Binding the DNA-binding protein HU with a helical minibinder

The starting design was a 93-residue helical minibinder set against HU, a bacterial DNA-binding protein from the Terrabacteria group.

Target sequence: MNKAEIITAIADELMLTKRSVEEIINLFCDTVIETLAKGEEVKLTGFGTFQTRERKERRGVSPQTGAEIVIPSGRTIVFKPSKLLKEKVQ

Starting binder: SDLFESIFFIIKFLRRLRKAEKRGKLSKKTVKKINKVMLKIVISSKEFKAFFGEEGKEEFLEFVEKVLKKDLTDEEVKKELRKFFKKMKKKAQ

Predicted structure:
């Protein structure tokens, strides 16, 4: 099921235009993105939690040169399903 | 707490819906419908009922409407939400 199919299903269910539903979905996604970018979690009751996890700066070896390099810190995005989501998917 | 963070996220999203309405991208009718759906999800949750009870439902809805009408930053919204949670916690004691 792709984005366009999801938009159509929601538009039909709520009797809204596809354009309005697309706008709503984009605003929701942008809210998630901006929240995570600030280092905050997104908790969706009954579904799960989106969070960031920091990877600390460390030293490594360049695969190109063999020289010691600094691997900069970064963030990854992790999704932790709720208990309810896990139960329903089993 | 999980409930606080869930409500804070929902309020941020609802504020963006209101901005889209003011910019003419969404009708007032559409925004009202989505607000109702999103708030109903929060109110129906076990976490909400455990903290606010059935009695806290109307006060929560009034709080959300008040915050949505104001031009607040995300940090100001979070501060107002903390005050609201403290108020409701005292009433539950």
């Amino acid at each position: 099921m792709n984005k366009a199919e999801i938009i159509t299903a929601i538009a039909d269910e709520l009797m809204l235009t596809k354009r309005s539903v697309e706008e709503i979905i984009n605003l929701f996604c942008d809210t998630v993105i901006e929240t995570l970018a600030k280092g905050e979690e997104v908790k969706l009751t009954g579904f799960g939690t989106f969070q960031t996890r920091e990877r600390k700066e460390r030293r490594g070896v360049s695969p190109q040169t063999g020289a010691e390099i600094v691997i900069p810190s970064g963030r990854t995005i992790v999704f932790k399903p709720s208990k309810l989501l896990k139960e329903k998917v089993q | 707490s999980d409930l606080f963070e869930s409500i804070f996220f929902i309020i941020k999203f609802l504020r963006r819906l209101r901005k889209a309405e003011k910019r003419g991208k969404l009708s007032k009718k559409t925004v009202k419908k989505i607000n109702k759906v999103m708030l109903k999800i929060v109110i129906s949750s076990k976490e909400f009922k455990a903290f606010f009870g059935e009695e806290g439902k109307e006060e929560f809805l009034e709080f959300v409407e008040k915050v949505l009408k104001k031009d607040l930053t995300d940090e100001e919204v979070k501060k107002e939400l903390r005050k609201f949670f403290k108020k409701m916690k005292k009433k539950a004691q």

The binder's first helix lay across helices and strands of the target, with F9 against the target's F28, T31, V32, V42 and L44, and K12 paired with the target's T35 and E40. A loop and the second helix covered the target's surface from L14 to I24. Every structure and outcome described here was computed, and none was measured. Each round mutated the binder, starting from the best design so far, the incumbent.

Round 1 combined K19R, M38F and D74E. K19 and M38 had no steady target contact, while D74 formed a salt bridge with the target's K38. Predicted association was favored over the starting design, and the variant became the incumbent. E74 kept the bridge, R19 stayed clear, and F38 packed against the target's F28, a plausible but unisolated source of the gain.

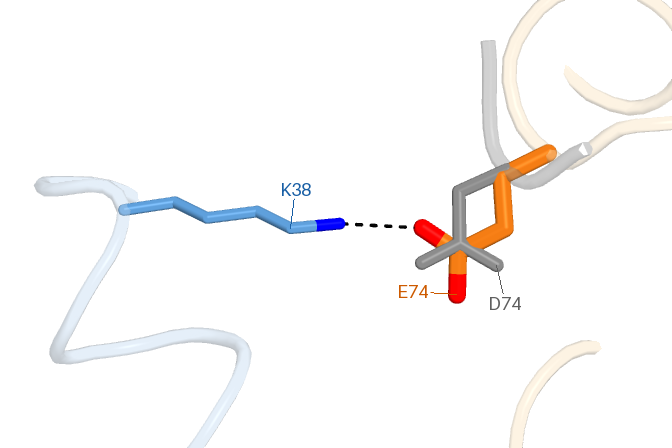
D74E beside the target's K38, with the old side chain gray, the new one orange and target residues blue. In every panel, a dashed line is a polar contact in that particular model; a bond that most other predictions lack is treated as absent in the text.

Round 2 made F38T, removing the ring that met the target's F28. The predicted effect was weaker binding, and the incumbent stayed. T38 made no steady contact, presumably being too short to reach F28.

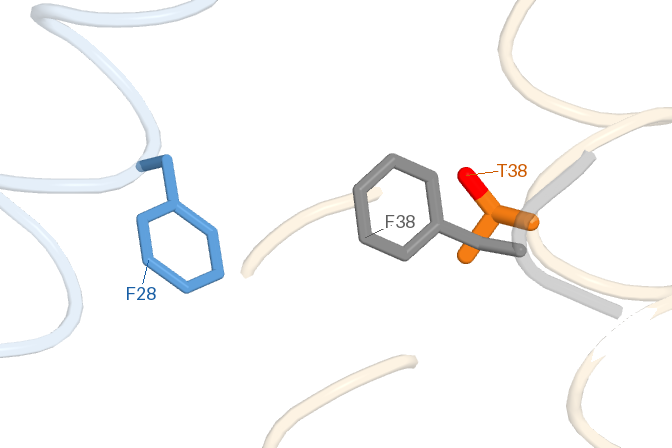
F38T beside the target's F28.

Round 3 brought E5D, L17E and S45R. In the first helix, E5 rested on the target's K43 and L17 on its I24, while loop residue S45 grazed its T45. The variant was predicted to engage far less strongly than the incumbent and was dropped. No reliable pose emerged. Placing a charge against nonpolar I24 may have been costly, though the other mutations could have contributed.

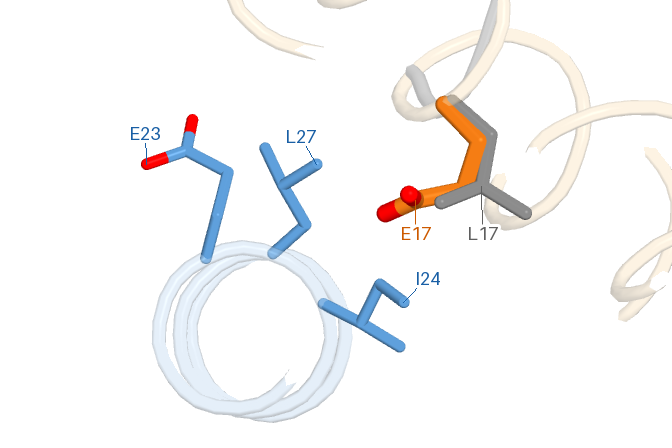
L17E, overlaid on the earlier pose, with the target's E23, I24 and L27.

Round 4 tried D2Q, L26F and K33W. D2 formed a salt bridge with the target's K43, L26 nestled against its S20, E23 and I24, and K33 hydrogen-bonded to its L14 backbone. The modelled hold was far looser than the incumbent's, and the mutations were discarded. With the placement uncertain, lost polar contacts and added bulk were both possible causes.

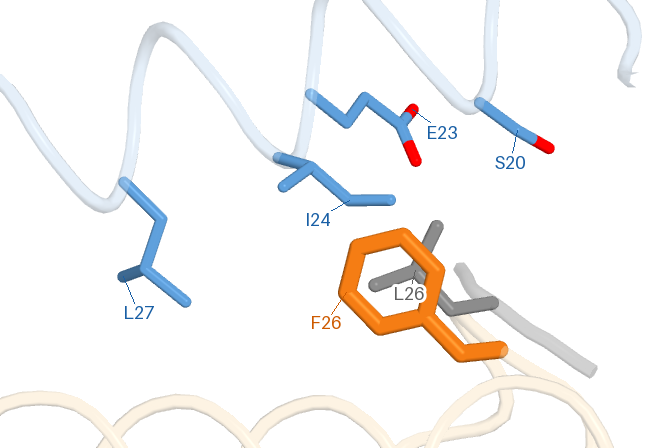
L26F with the target's S20, E23, I24 and L27.

Round 5 made I34L in the second helix, where isoleucine lay against the target's I24. The variant was predicted to bind far worse and was set aside, having no dependable pose. Leucine is the same size but branches farther from the backbone, so shape probably mattered here beyond hydrophobicity.

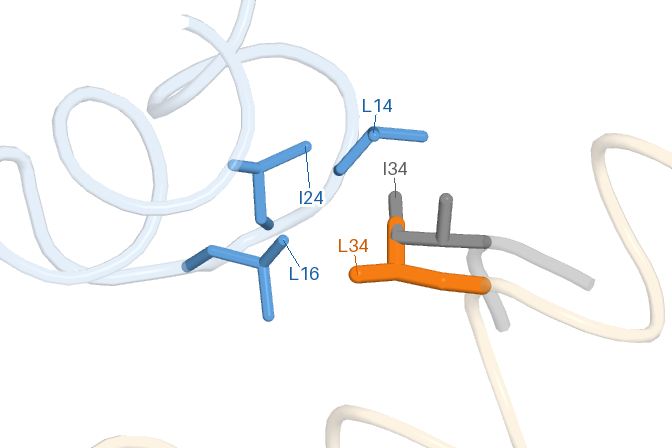
I34L with the target's L14, L16 and I24.

Round 6 combined R16E, F38Y and E74Q. R16 hydrogen-bonded to the target's T31 and paired with its E34, F38 met its F28, and E74 paired with its K38. Computed association was strongly disfavored, leaving the incumbent in place. The complex could not be modelled reliably. Charge reversal near the target's acidic D30 and E34 was one plausible cause.

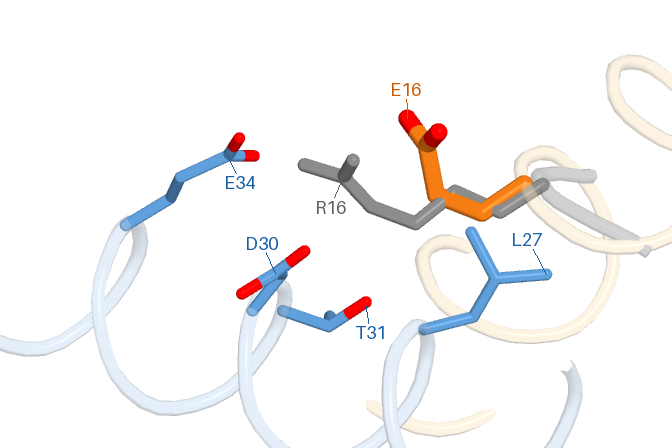
R16E with the target's L27, D30, T31 and E34.

Round 7 introduced S6A, K25R, I34V and K69E. S6 hydrogen-bonded to the target's T45 and K43 backbone, K25 leaned on its E23, I34 met its I24, and K69 had no steady partner. Binding was expected to be neither stronger nor weaker, so none was kept. A6 packed on K43, and R25 added a salt bridge to E23. V34 still reached I24, perhaps because valine, unlike leucine, shares isoleucine's branching next to the backbone.

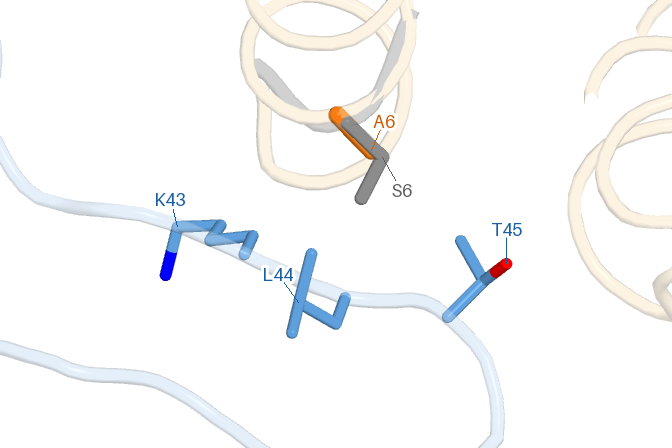
S6A with the target's K43, L44 and T45.

Round 8 made S6Y, F13Y and R16N along the first helix. S6 bonded to the target's K43 and T45, F13 covered its L27 and F28, and R16 held its T31 and E34. Modelled engagement was far weaker than the incumbent's, and the variant was dropped without a trustworthy pose. Crowding, a buried hydroxyl or the lost positive charge might each have been responsible.

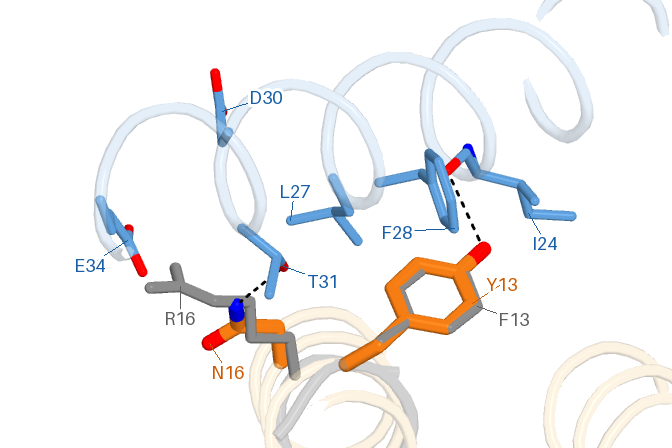
F13Y and R16N with the target's I24, L27, F28, D30, T31 and E34.

Round 9 joined S6A, F13S, L26T and E74L. These replaced the hydrogen bonds to the target's K43 and T45, the ring on its L27 and F28, the leucine by its I24, and the bridge to its K38. The predicted hold was far looser, and the incumbent remained. No clear pose formed, possibly because two hydrophobic contacts had become small and polar at once.

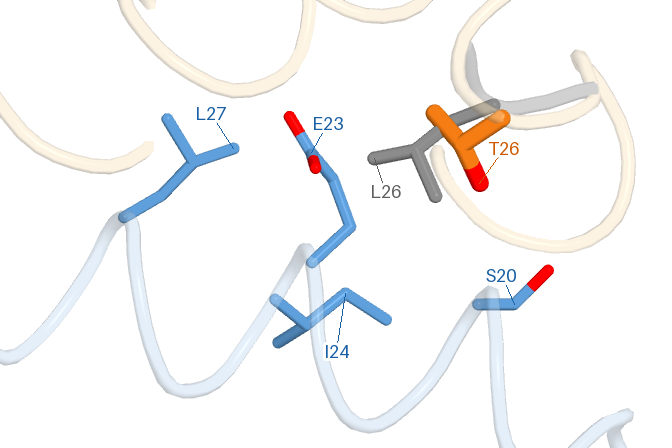
L26T, overlaid on the earlier pose, with the target's S20, E23, I24 and L27.

Round 10 tested E74S, at the fifth helix's salt bridge to the target's K38. The variant was predicted to bind about equally and was not adopted. S74 only brushed K38, suggesting that the bridge contributed little, as is common for exposed charge pairs.

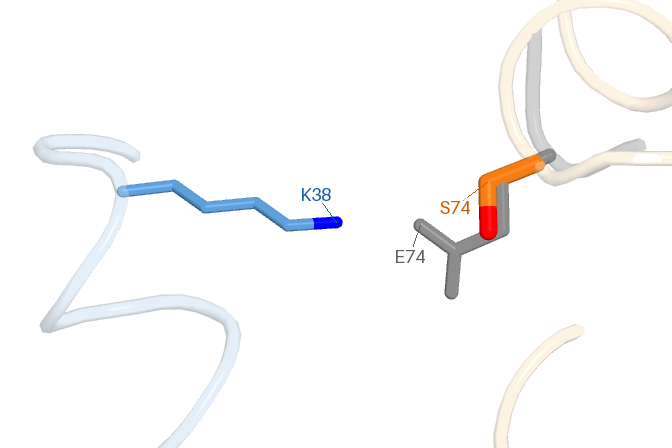
E74S beside the target's K38.

Round 11 combined E5M, F13Y, L26M and E47D. E5 touched the target's K43, F13 its L27 and F28, and L26 its S20, E23 and I24, while E47 skimmed its T45. Predicted association was heavily disfavored, and nothing was retained. The pose was unresolved. F13Y recurred from round 8, hinting that a hydroxyl suited this nonpolar patch poorly, though it was never tested alone.

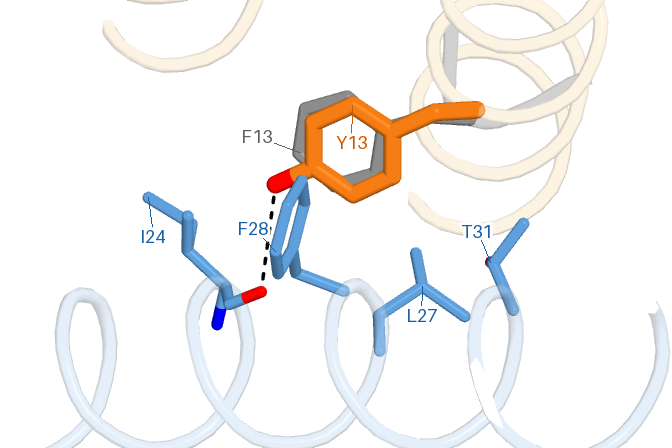
F13Y with the target's I24, L27, F28 and T31.

Round 12 made F9Y, K25T and E47L. F9 occupied the pocket around the target's F28, V32, V42 and L44, K25 lay on its E23, and E47 scarcely met its T45. The expected effect was much weaker binding, and the variant was discarded. It had no credible pose, perhaps because the largely nonpolar pocket accommodated a hydroxyl badly.

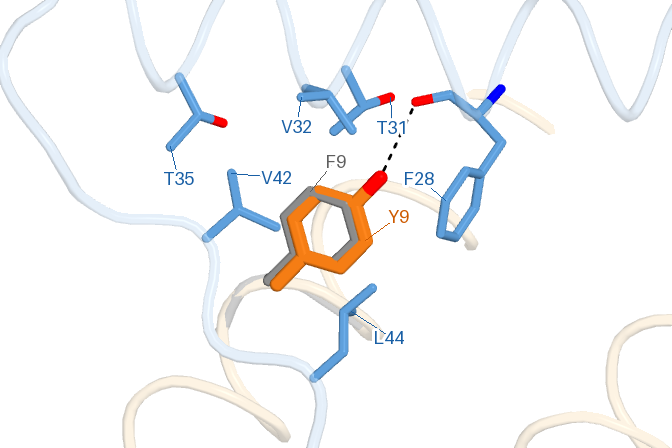
F9Y with the target's F28, T31, V32, T35, V42 and L44.

Round 13 brought L26F, F38N, E47R and E74Q. L26 sat by the target's S20, E23 and I24, F38 on its F28, E47 near its T45, and E74 against its K38. The variant was predicted to engage far less strongly and was dropped. Its placement was uncertain, but losing the F38 ring had already been disfavored in round 2, and L26F may have added crowding.

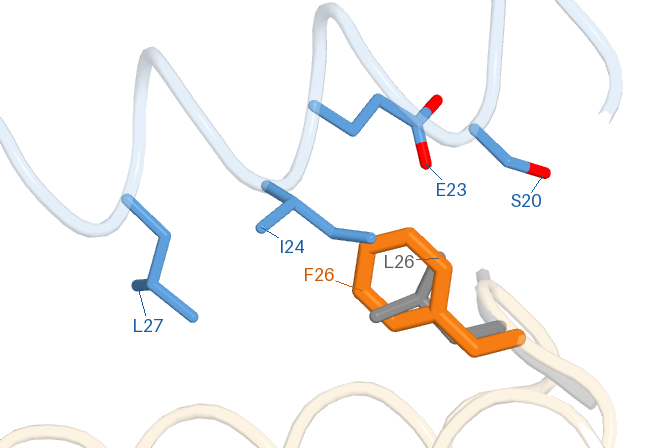
L26F with the target's S20, E23, I24 and L27.

Round 14 introduced R16K, K25R, N35K and K36D. R16 held the target's T31 and E34, K25 touched its E23, and N35 and K36 had no steady partners. The modelled hold was firmer, making this the new incumbent. K16 lost the hydrogen bond to T31 but kept the E34 bridge and packed along L27, D30 and T31. R25 formed a salt bridge with E23, the binder's F13 gained contact with T31, and K35 and D36 stayed clear. Closer packing around lysine may have helped, though no mutation was isolated.

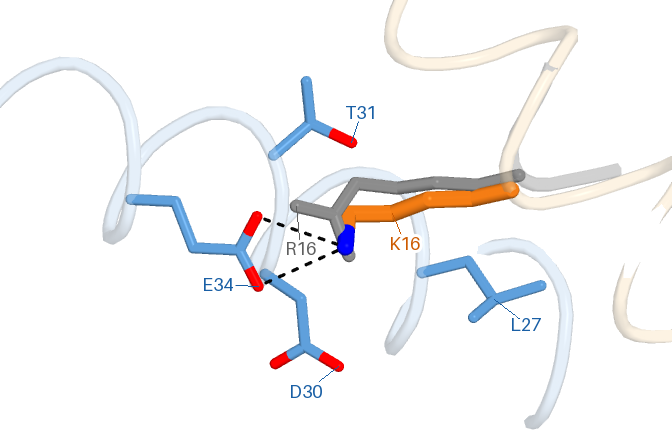
R16K with the target's L27, D30, T31 and E34.

Round 15 made L26I, at the loop position touching the target's S20, E23 and I24. The variant was predicted to bind far worse, and leucine stayed. I26 retained only E23, and the binder's K16 lost its packing on the target's L27 and D30. Leucine's particular shape apparently helped seat the neighboring helix as well as the loop.

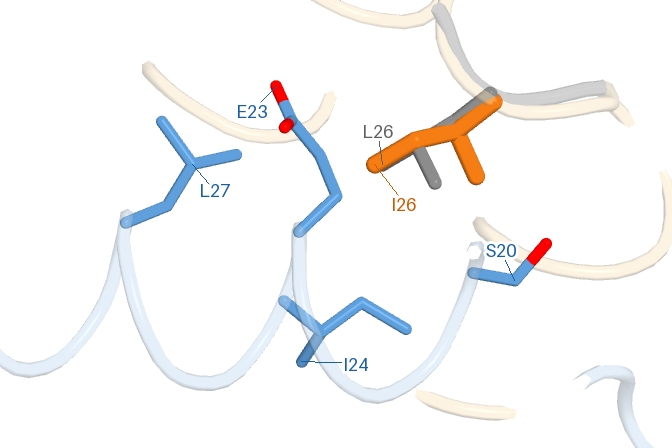
L26I with the target's S20, E23, I24 and L27.

Round 16 tried T30E, where threonine rested on the target's L16. Computed association was on par with the incumbent, which was kept. E30 exchanged that packing for a hydrogen bond to the target's S20, seemingly an even trade.

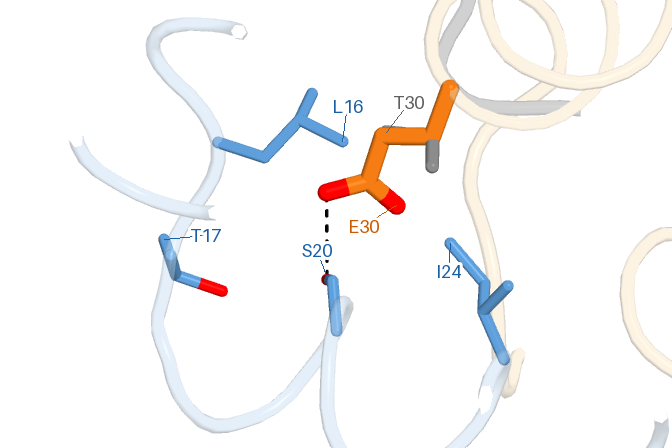
T30E with the target's L16, T17, S20 and I24.

Round 17 made V37I, at a second-helix position without steady target contact. The predicted effect was stronger binding, and the mutation was carried forward. I37 packed against the target's L14, its extra carbon presumably closing a small hydrophobic gap.

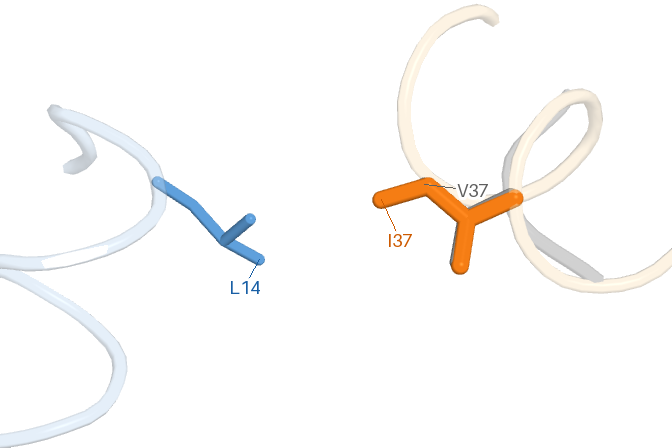
V37I beside the target's L14.

Round 18 combined E5T, S6A and R23A. E5 lay on the target's K43, S6 hydrogen-bonded to its T45 and K43 backbone, and R23 had no steady partner. The variant was predicted to engage more strongly and became the incumbent. T5 and A6 both packed on K43, while A23 stayed clear. The contacts did not readily explain the gain, and S6A had also been part of the neutral round 7.

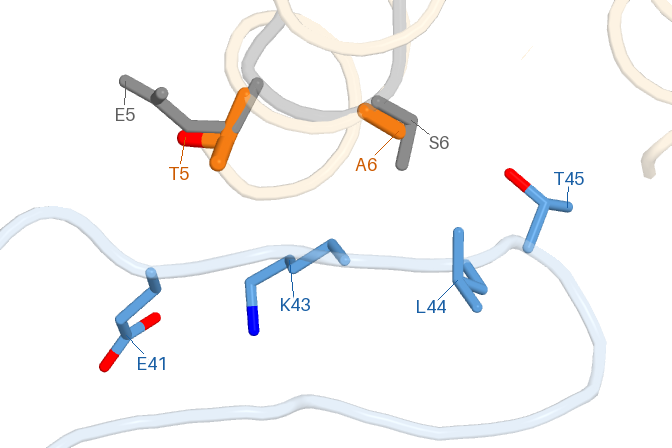
S6A and E5T with the target's E41, K43, L44 and T45.

Round 19 made D2L, L17V and S45P. D2 paired with the target's K43, L17 now only grazed its I24 and L27, and S45 brushed its T45. The computed hold was far looser, and the variant was discarded. None of the new residues made steady contact, and the binder's K16 slipped off the target's L27. The lost salt bridge may have mattered, as might proline's constraint on the loop.

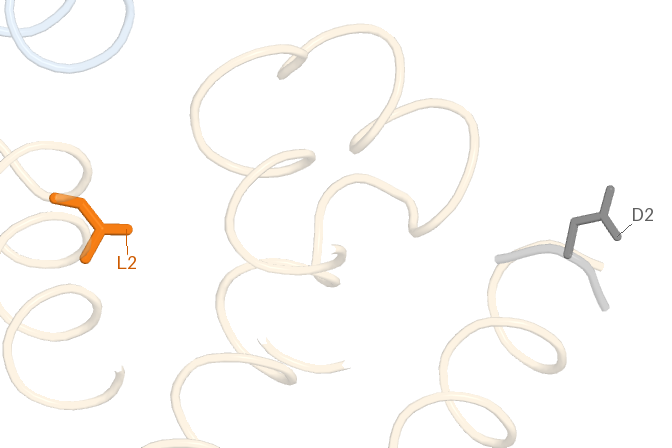
D2L, with the old binder overlaid on the new pose.

The best design was therefore that of round 18, carrying E5T, S6A, R16K, K19R, R23A, K25R, N35K, K36D, V37I, M38F and D74E. Its interface was confidently modelled, and it was predicted to bind far better than the start.

Final binder: SDLFTAIFFIIKFLRKLRRAEKAGRLSKKTVKKIKDIFLKIVISSKEFKAFFGEEGKEEFLEFVEKVLKKDLTEEEVKKELRKFFKKMKKKAQ

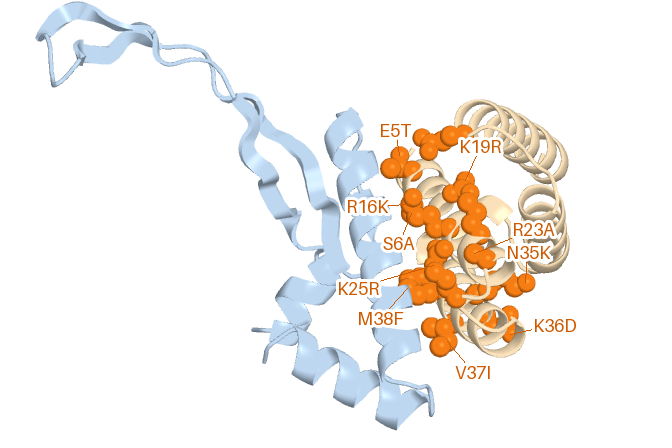
The final complex, with the target pale blue, the binder pale orange and side chains that differ from the start as orange spheres.

The predictions favored a closely fitted hydrophobic center. Phenylalanines at binder positions 9, 13 and 38 surrounded the target's F28, leucine at 26 and a beta-branched residue at 34 covered its I24, and isoleucine at 37 reached its L14. Around this center, the favored design placed positive residues at 12, 16 and 25 against the target's E40, E34 and E23, and aspartate at 2 with small residues at 5 and 6 beside its K43. Positions 30 and 74 tolerated change. The clearest things to avoid were L26I, I34L and F38T, each disfavored alone. On the weaker evidence of combined mutations, the predictions also disfavored hydroxyls at 9 and 13, acidic residues at 16 and 17, and loss of the charge at 2.